# Minibinder design review: an Erysipelotrichaceae FeS cluster biogenesis domain-containing protein

The target was an FeS cluster biogenesis domain-containing protein from Erysipelotrichaceae.

Target sequence: MELIIAKDALSKMKKLLPMQHDFLLHLDDGQGIDFHEHVSCSVNLHFRLLEVKDHHMHPAYDVRIESTIGPVYVKSYSVMYLDPINYIRLGGYGEFQLAGKYAGNIDANLSVTLYE

Starting binder sequence: SSSDPVRIRVEKRREGDEPYYEITITFEDETLVGRFYFESDDEEKEFYRAKHRAFELAREFRRSIGRDTAPFDLEMERFN

In silico complex, binder last:
């Protein structure tokens, strides 16, 4: 399973993140890191790309996927929502999107944040 | 609360020479059955198309019966 980050998305990501540590691709499914942001009435999936100091501090993210920025770690449950090849890209308003080879957009508004 | 997950069964079947995935979605005492016919000869593509459609239906089904406040708790089995 692969995650390909488009060149323009990577450039924007480098402006927002230190790009010095580990990365998680987190699904807001109530497991793992809890962001306490439950205002959505949507059934749509919400993903976050997180930079964390050390992925070993987050043992729920036990699946390694290869990406343009090196290893990215996901929860095993999250794998069911992904394609064999996935993309992070910018949309028409410069927002991050998570897409799949077969799915198209998986999350049209991917969050990209540093998690301290 | 401890409730059963939404269970999704995806089974490759044929109607004559026409392949399809039979999708069975089960939650509590309710069951939905549908067919997802192949649009190409690429079985990997067709499986992932069927899978993504099944997940959309499962979320819509759970919402229609007033259970959309539960965590995303889906289980899927594939049969070839």
């Amino acid at each position: 399973m692969e995650l390909i980050i488009a060149k323009d998305a990577l450039s924007k990501m480098k402006k927002l993140l230190p790009m010095q540590h580990d990365f998680l691709l987190h699904l807001d499914d109530g497991q793992g890191i809890d962001f306490h942001e439950h205002v959505s009435c949507s059934v749509n999936l919400h993903f976050r790309l997180l930079e964390v100091k050390d992925h070993h501090m987050h043992p729920a993210y036990d699946v390694r996927i290869e990406s343009t920025i090196g290893p990215v770690y996901v929860k095993s449950y999250s794998v069911m929502y992904l394609d064999p090849i996935n993309y992070i890209r910018l949309g028409g308003y410069g927002e991050f999107q998570l897409a799949g080879k077969y799915a198209g957009n998986i999350d049209a508004n991917l969050s990209v944040t540093l998690y301290e | 609360s401890s409730s059963d997950p939404v269970r999704i069964r995806v089974e490759k079947r044929r109607e004559g020479d026409e392949p399809y995935y039979e999708i069975t979605i089960t939650f509590e005492d309710e069951t939905l059955v549908g067919r997802f016919y192949f649009e190409s000869d690429d079985e990997e593509k067709e499986f992932y198309r069927a899978k993504h459609r099944a997940f959309e239906l499962a979320r819509e089904f759970r919402r229609s019966i007033g259970r959309d406040t539960a965590p995303f708790d889906l289980e899927m089995e594939r049969f070839n």

All structures here were modeled, and every effect on binding is a prediction drawn from them rather than a measurement.

## The binder helix and the target's M80 and Y81

Candidate 1 introduced E44D, F55Y and P71M into the starting binder, the first template, and predicted binding was weaker. In the template, binder E44 hydrogen-bonded to target Y102, F55 rested on target M80 and Y81, and P71 grazed target D29. The candidate could not be placed reliably on the target. A shorter aspartate may have fallen short of Y102, but any of the three mutations could have been responsible.

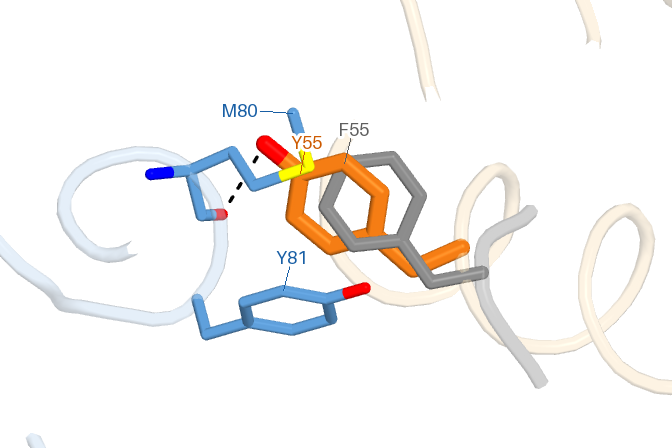
F55Y beside target M80 and Y81, with the old side chain in gray, the new one in orange and target residues in blue. Each close-up shows one of several predicted models, with close polar atoms joined by dashes; the discussion ignores those that don't recur across predictions.

Candidate 2 combined F55N with R63A and came out ahead in the prediction, becoming the template. Binder N55 kept phenylalanine's contact with target Y81 and traded packing against M80 for a hydrogen bond to its backbone. Position 63 stayed at the fringe, near target V43. Elsewhere, binder R59 reached target L45, while L74 gained contact with target M80 and lost its backbone hydrogen bond to Y77. Position 55 apparently did not need an aromatic ring.

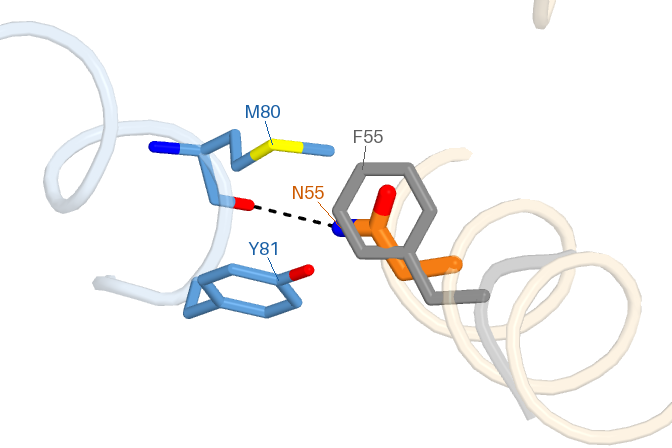
F55N beside target M80 and Y81.

With Y48A and R59F in candidate 3, predicted affinity fell sharply. Binder Y48 had covered target D83, P84 and Y102, while R59 had hydrogen-bonded to the backbone of target V43 and lain along V43, L45 and Y81. No credible complex emerged. Alanine lacks the ring's surface and phenylalanine cannot donate a side-chain hydrogen bond, so two anchors were probably weakened together.

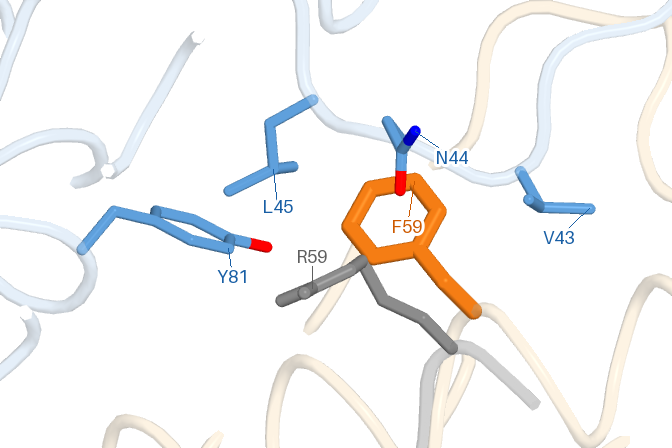
R59F with target V43, N44, L45 and Y81.

Candidate 4, carrying Y48E and L74M, scored far below the template in the prediction. Its position on the target was uncertain, leaving no new contacts to inspect. Glutamate replaced the binder's ring with a negative charge near target D83, a plausible source of repulsion. L74M also altered a side chain that had rested on target M80.

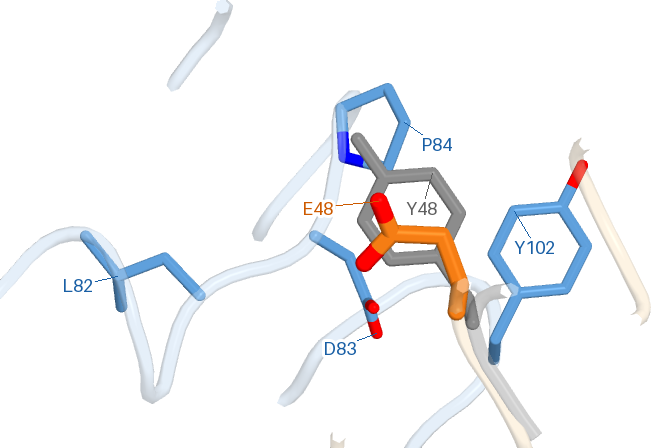
Y48E laid onto the earlier design's pose, with target L82, D83, P84 and Y102.

## The binder strand and helix around the target's Y77 and M80

P71F and F72W left predicted binding about unchanged in candidate 5. On the binder's fourth strand, P71 had touched target Y77 and F72 had touched target M80. Afterwards F71 met target D29, and W72 lay against D29, Q31 and Y77. The larger rings seemed to relocate the contacts without improving them, and the template was retained.

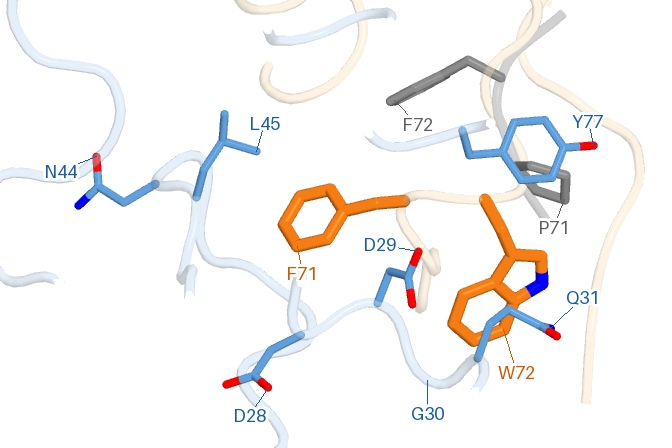
F72W and P71F near target D29, Q31 and Y77, with the old binder laid onto the new pose.

Candidate 6 carried E43V, N55L, R62A and P71R, and predicted binding was much weaker. Binder E43 and R62 had no persistent target contacts. Leucine removed the group through which N55 hydrogen-bonded to the backbone of target M80, and arginine replaced the proline against target Y77. Without a dependable model of the complex, the loss could not be traced to one mutation.

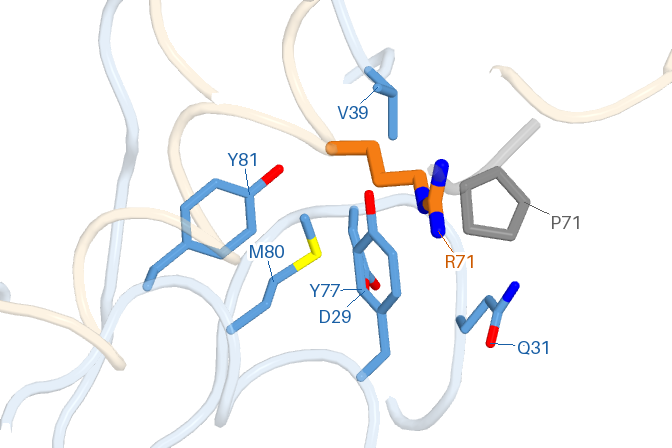
P71R laid onto the earlier design's pose, near target D29, Q31 and Y77.

Predicted affinity dropped steeply for candidate 7, which had Y48R, A63G, R67K and F72L. Binder A63 and R67 had only brushed the target loop around C41, whereas Y48 lay against target D83, P84 and Y102, and F72 against target M80. No clear binding arrangement was found. Losing two rings may have cost packing, and glycine may have loosened the helix.

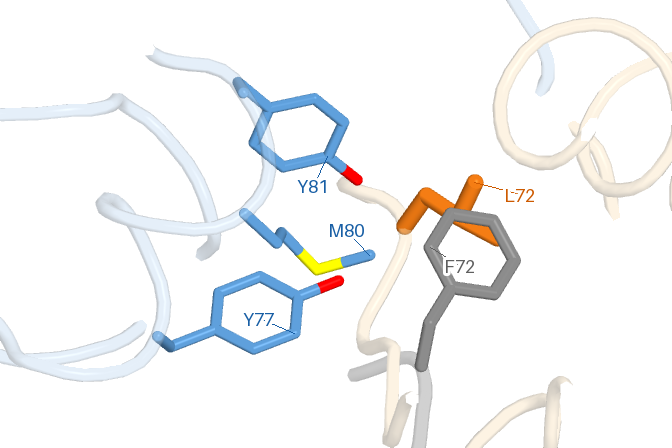
F72L laid onto the earlier design's pose, with target Y77, M80 and Y81.

Candidate 8 paired N55L with L74N and finished far behind in the prediction. Both binder positions had engaged target M80, N55 through a hydrogen bond to its backbone and L74 through nonpolar contact. The pair swapped polar and nonpolar character at these sites, and the candidate could not be docked convincingly.

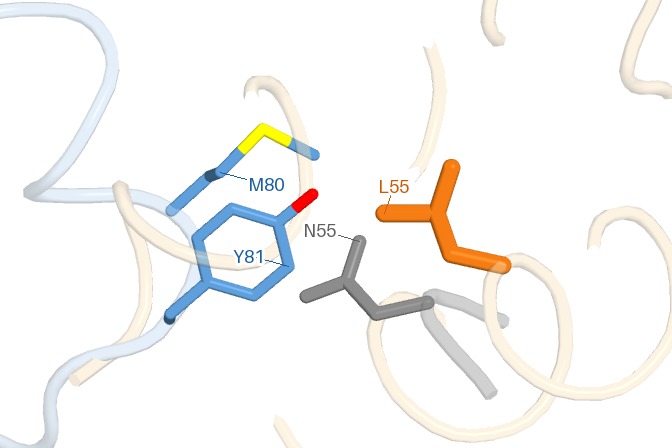
N55L laid onto the earlier design's pose, beside target M80 and Y81.

Candidate 9 paired N55L with V33T, and predicted binding was stronger, making it the template. Binder L55 gave up the hydrogen bond and nestled against target M80 and Y81, while position 33 stayed off the interface. Leucine suits both a helix and these largely nonpolar partners, which may explain the gain. The result also cast suspicion on L74N in candidate 8, and on leucine's companion mutations in candidate 6.

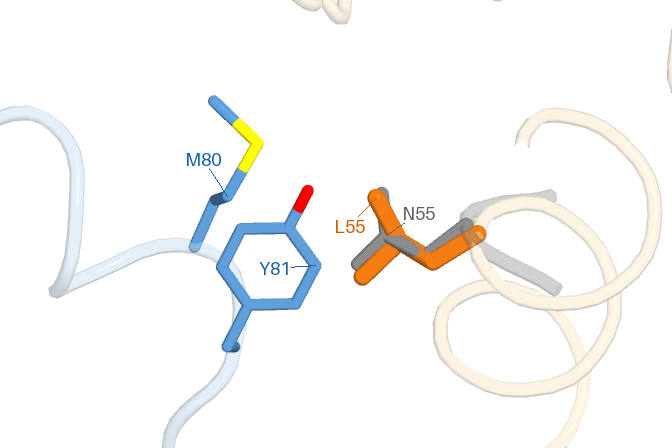
N55L beside target M80 and Y81.

## The binder loop at position 70

A70P alone, in candidate 10, raised predicted affinity greatly and was carried forward. Neither alanine nor proline made steady contact with the target. Binder P71 gained contact with target Y77, and K51 lost its packing against target M80, small shifts for so large an effect. Proline restricts the backbone, so it may have held the loop in a shape that presented the following strand to the target.

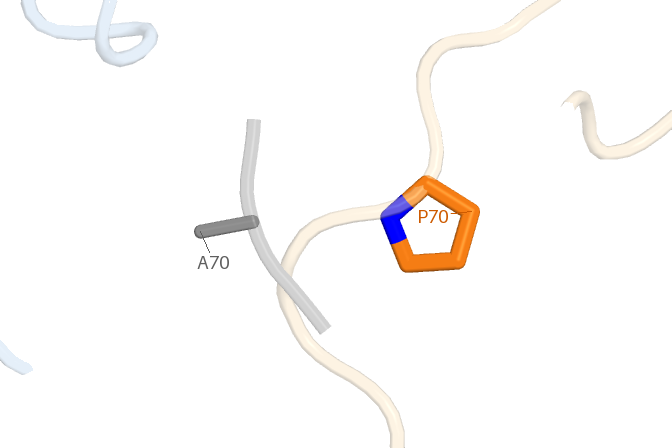
A70P with the old binder laid onto the new pose and no target residue close enough to be drawn.

## The target's D83 and Y102 loops and the neighboring surface

Candidate 11 introduced E44F, K45R, H52D and R59A, and scored far below the template in the prediction. Binder E44, H52 and R59 had hydrogen-bonded to target Y102, D83 and the V43 backbone, respectively, and K45 had leaned on target Y102. The complex was too uncertain to read. The mutations plausibly removed all three bonds, and binder D52 would have faced a like charge in target D83.

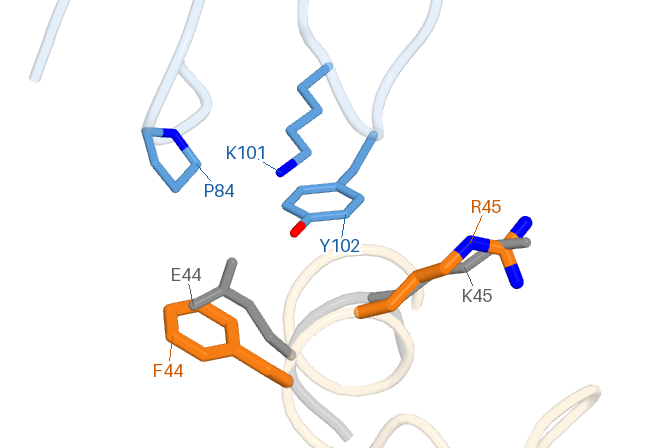
E44F and K45R laid onto the earlier design's pose, near target P84, K101 and Y102.

For candidate 12, with E44K, Y48H, K51N and L74Y, predicted binding was far weaker. Binder E44 and Y48 had both engaged target Y102, K51 had hydrogen-bonded to the backbones of target M80 and L82, and L74 had skimmed M80. No trustworthy placement was obtained. Histidine offers less surface than tyrosine and asparagine less reach than lysine, though their effects could not be separated from the rest.

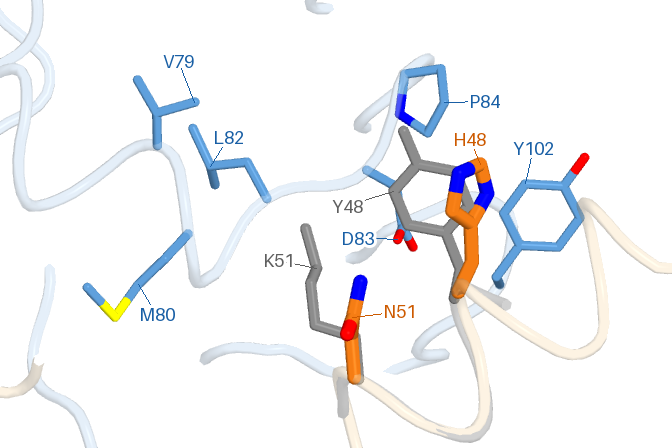
Y48H and K51N laid onto the earlier design's pose, near target M80, L82, D83, P84 and Y102.

Predicted affinity rose with F47Y, D68K and P71R, so candidate 13 became the template. Binder positions 47 and 68 had no steady target contact before or after. R71 preserved proline's contact with target Y77, and binder K51 regained its packing against target M80. The added positive charge may have complemented the acidic region around target D29, although no mutation was tested alone.

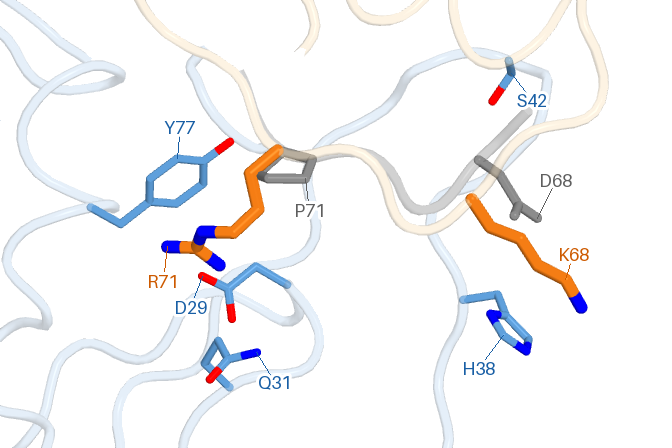
P71R and D68K with target D29, Q31, H38, S42 and Y77.

Candidate 14 brought V6I, T26S, E28G and H52N, and came out behind in the prediction. Only position 52 touched the target. Binder N52 kept histidine's hydrogen bond to target D83 and its contact with A103, but lost packing against Y81 and D83. Binder K51 exchanged packing against target M80 for a hydrogen bond to the L82 backbone, and E60 lost target V43. The histidine ring may have supplied useful surface, or the remote mutations may have disturbed the fold.

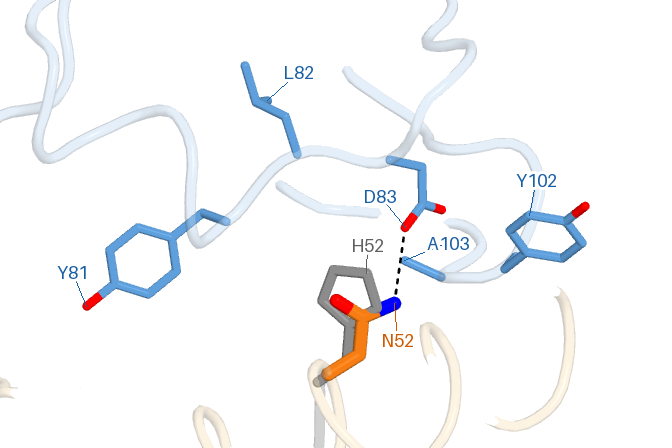
H52N with target Y81, L82, D83, Y102 and A103.

Y48N and R49E put candidate 15 far behind the template in the prediction, and its binding mode was unresolved. Binder R49 had only grazed target Y102, whereas Y48 had lain against both P84 and Y102. Loss of the ring was the likelier cause, in line with the earlier replacements at 48, although the charge reversal at 49 could have contributed.

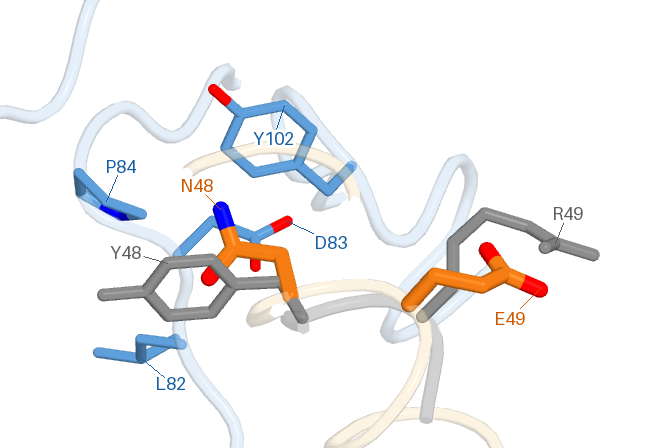
Y48N and R49E laid onto the earlier design's pose, near target D83, P84 and Y102.

## The edges of the interface

Candidate 16 carried E15D, R49K, R62A and R67L, scored above the template in the prediction, and replaced it. Binder position 15 remained off the interface, K49 brushed target Y102 as arginine had, and A62 gave up a faint contact with target V39. Binder L67 now grazed target S42 and P70 settled against it, while E60 lost target V43. These peripheral shifts did not clearly explain the gain.

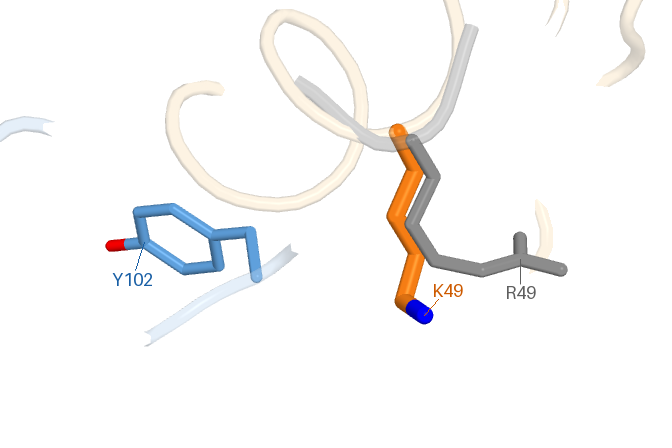
R49K beside target Y102.

Predicted affinity held about level for candidate 17, with S1N, K45E and R78P, and the template stayed. Binder positions 1 and 78 made no steady target contact, and T69 picked up target V39. E45 lay against target Y102 as lysine had, suggesting that this contact relied more on the side chain's hydrocarbon stem than on its charge.

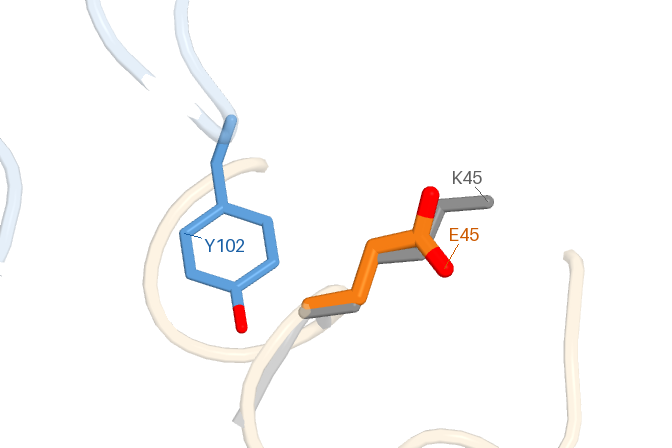
K45E beside target Y102.

Candidate 18 combined A63P, K68L, R71L and F72M, and predicted affinity fell a long way. In the template, binder R71 formed a salt bridge with target D29 and rested on Y77, whereas L71 merely touched D29. Binder M72 kept the backbone hydrogen bond to target Y77, P63 lost faint contacts with target S42 and V43, and position 68 stayed marginal. New packing by binder Y48 and L74 did not compensate. The lost salt bridge and a proline within the helix were both plausible causes.

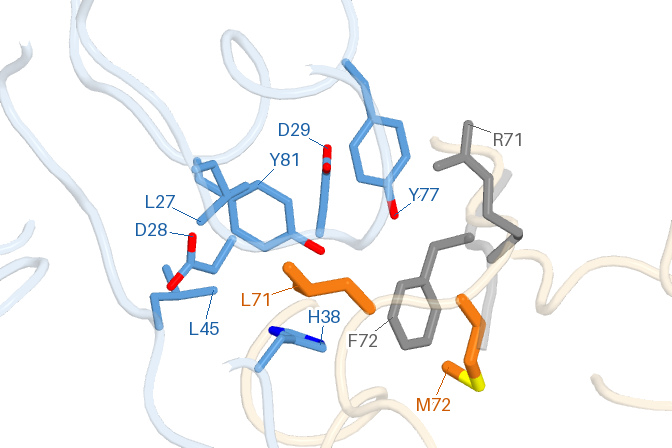
R71L and F72M near target D29, Y77 and Y81, with the old binder laid onto the new pose.

K45V was the sole mutation in candidate 19, and predicted binding was weaker. Binder V45 still touched target Y102, so no lost contact accounted for the result. Valine is short, branches near the backbone and favors helices less than lysine or glutamate, which may have impaired the fit or the helix itself.

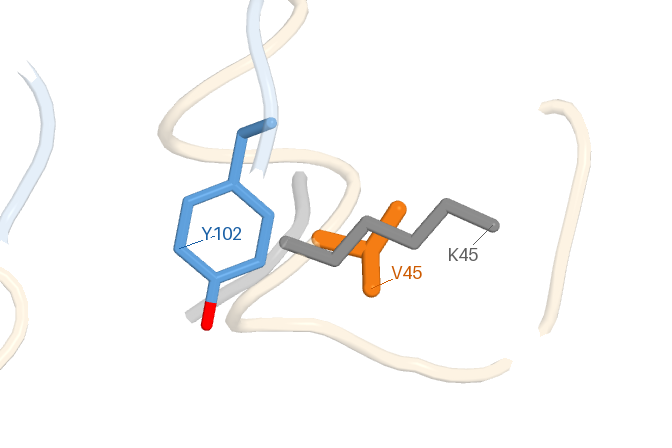
K45V beside target Y102.

## What the target wants from a binder

Candidate 16 was the best design overall, with predicted binding far stronger than the starting binder's and a confidently modeled interface. It carried E15D, V33T, F47Y, R49K, F55L, R62A, R63A, R67L, D68K, A70P and P71R.

Final binder sequence: SSSDPVRIRVEKRRDGDEPYYEITITFEDETLTGRFYFESDDEEKEYYKAKHRALELAREFAASIGLKTPRFDLEMERFN

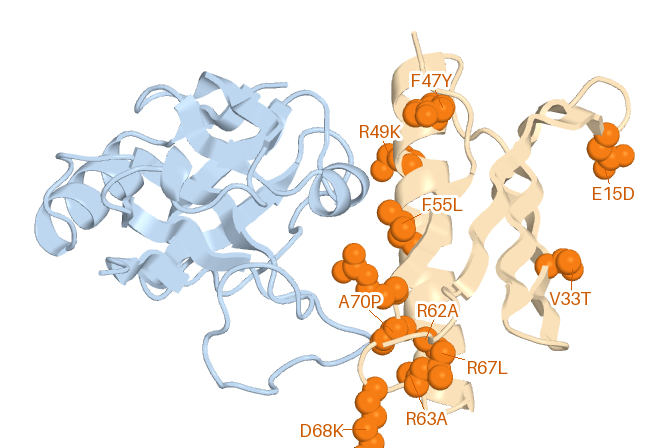
The whole final complex, with the target in pale blue, the binder in pale orange and side chains that differ from the start as orange spheres.

The predictions favored a binder helix with tyrosine at 48, against target P84 and Y102. Every candidate that replaced it fared much worse, though each carried other mutations too. Next to it, binder E44 hydrogen-bonded to target Y102, and position 45 accepted an unbranched stem of either charge, lysine or glutamate.

Further along, the favored designs kept hydrogen-bond donors with enough reach: binder K51 for the target's M80 backbone, H52 for D83, and R59 for the V43 backbone. Leucine at 55 suited target M80 and Y81, and asparagine was also workable.

Beyond the helix, the predictions favored proline at binder position 70, the clearest gain from a single mutation, and arginine at 71 to pair with target D29 and rest on Y77. Binder position 72 hydrogen-bonded to target Y77 through its backbone, and leucine remained the safest choice at 74.

The predictions argued against replacing Y48 or putting valine at 45. Less certainly, since these mutations came in groups, they also disfavored acids facing target D83, shortened hydrogen-bonding side chains, glycine or proline at 63, and asparagine at 74.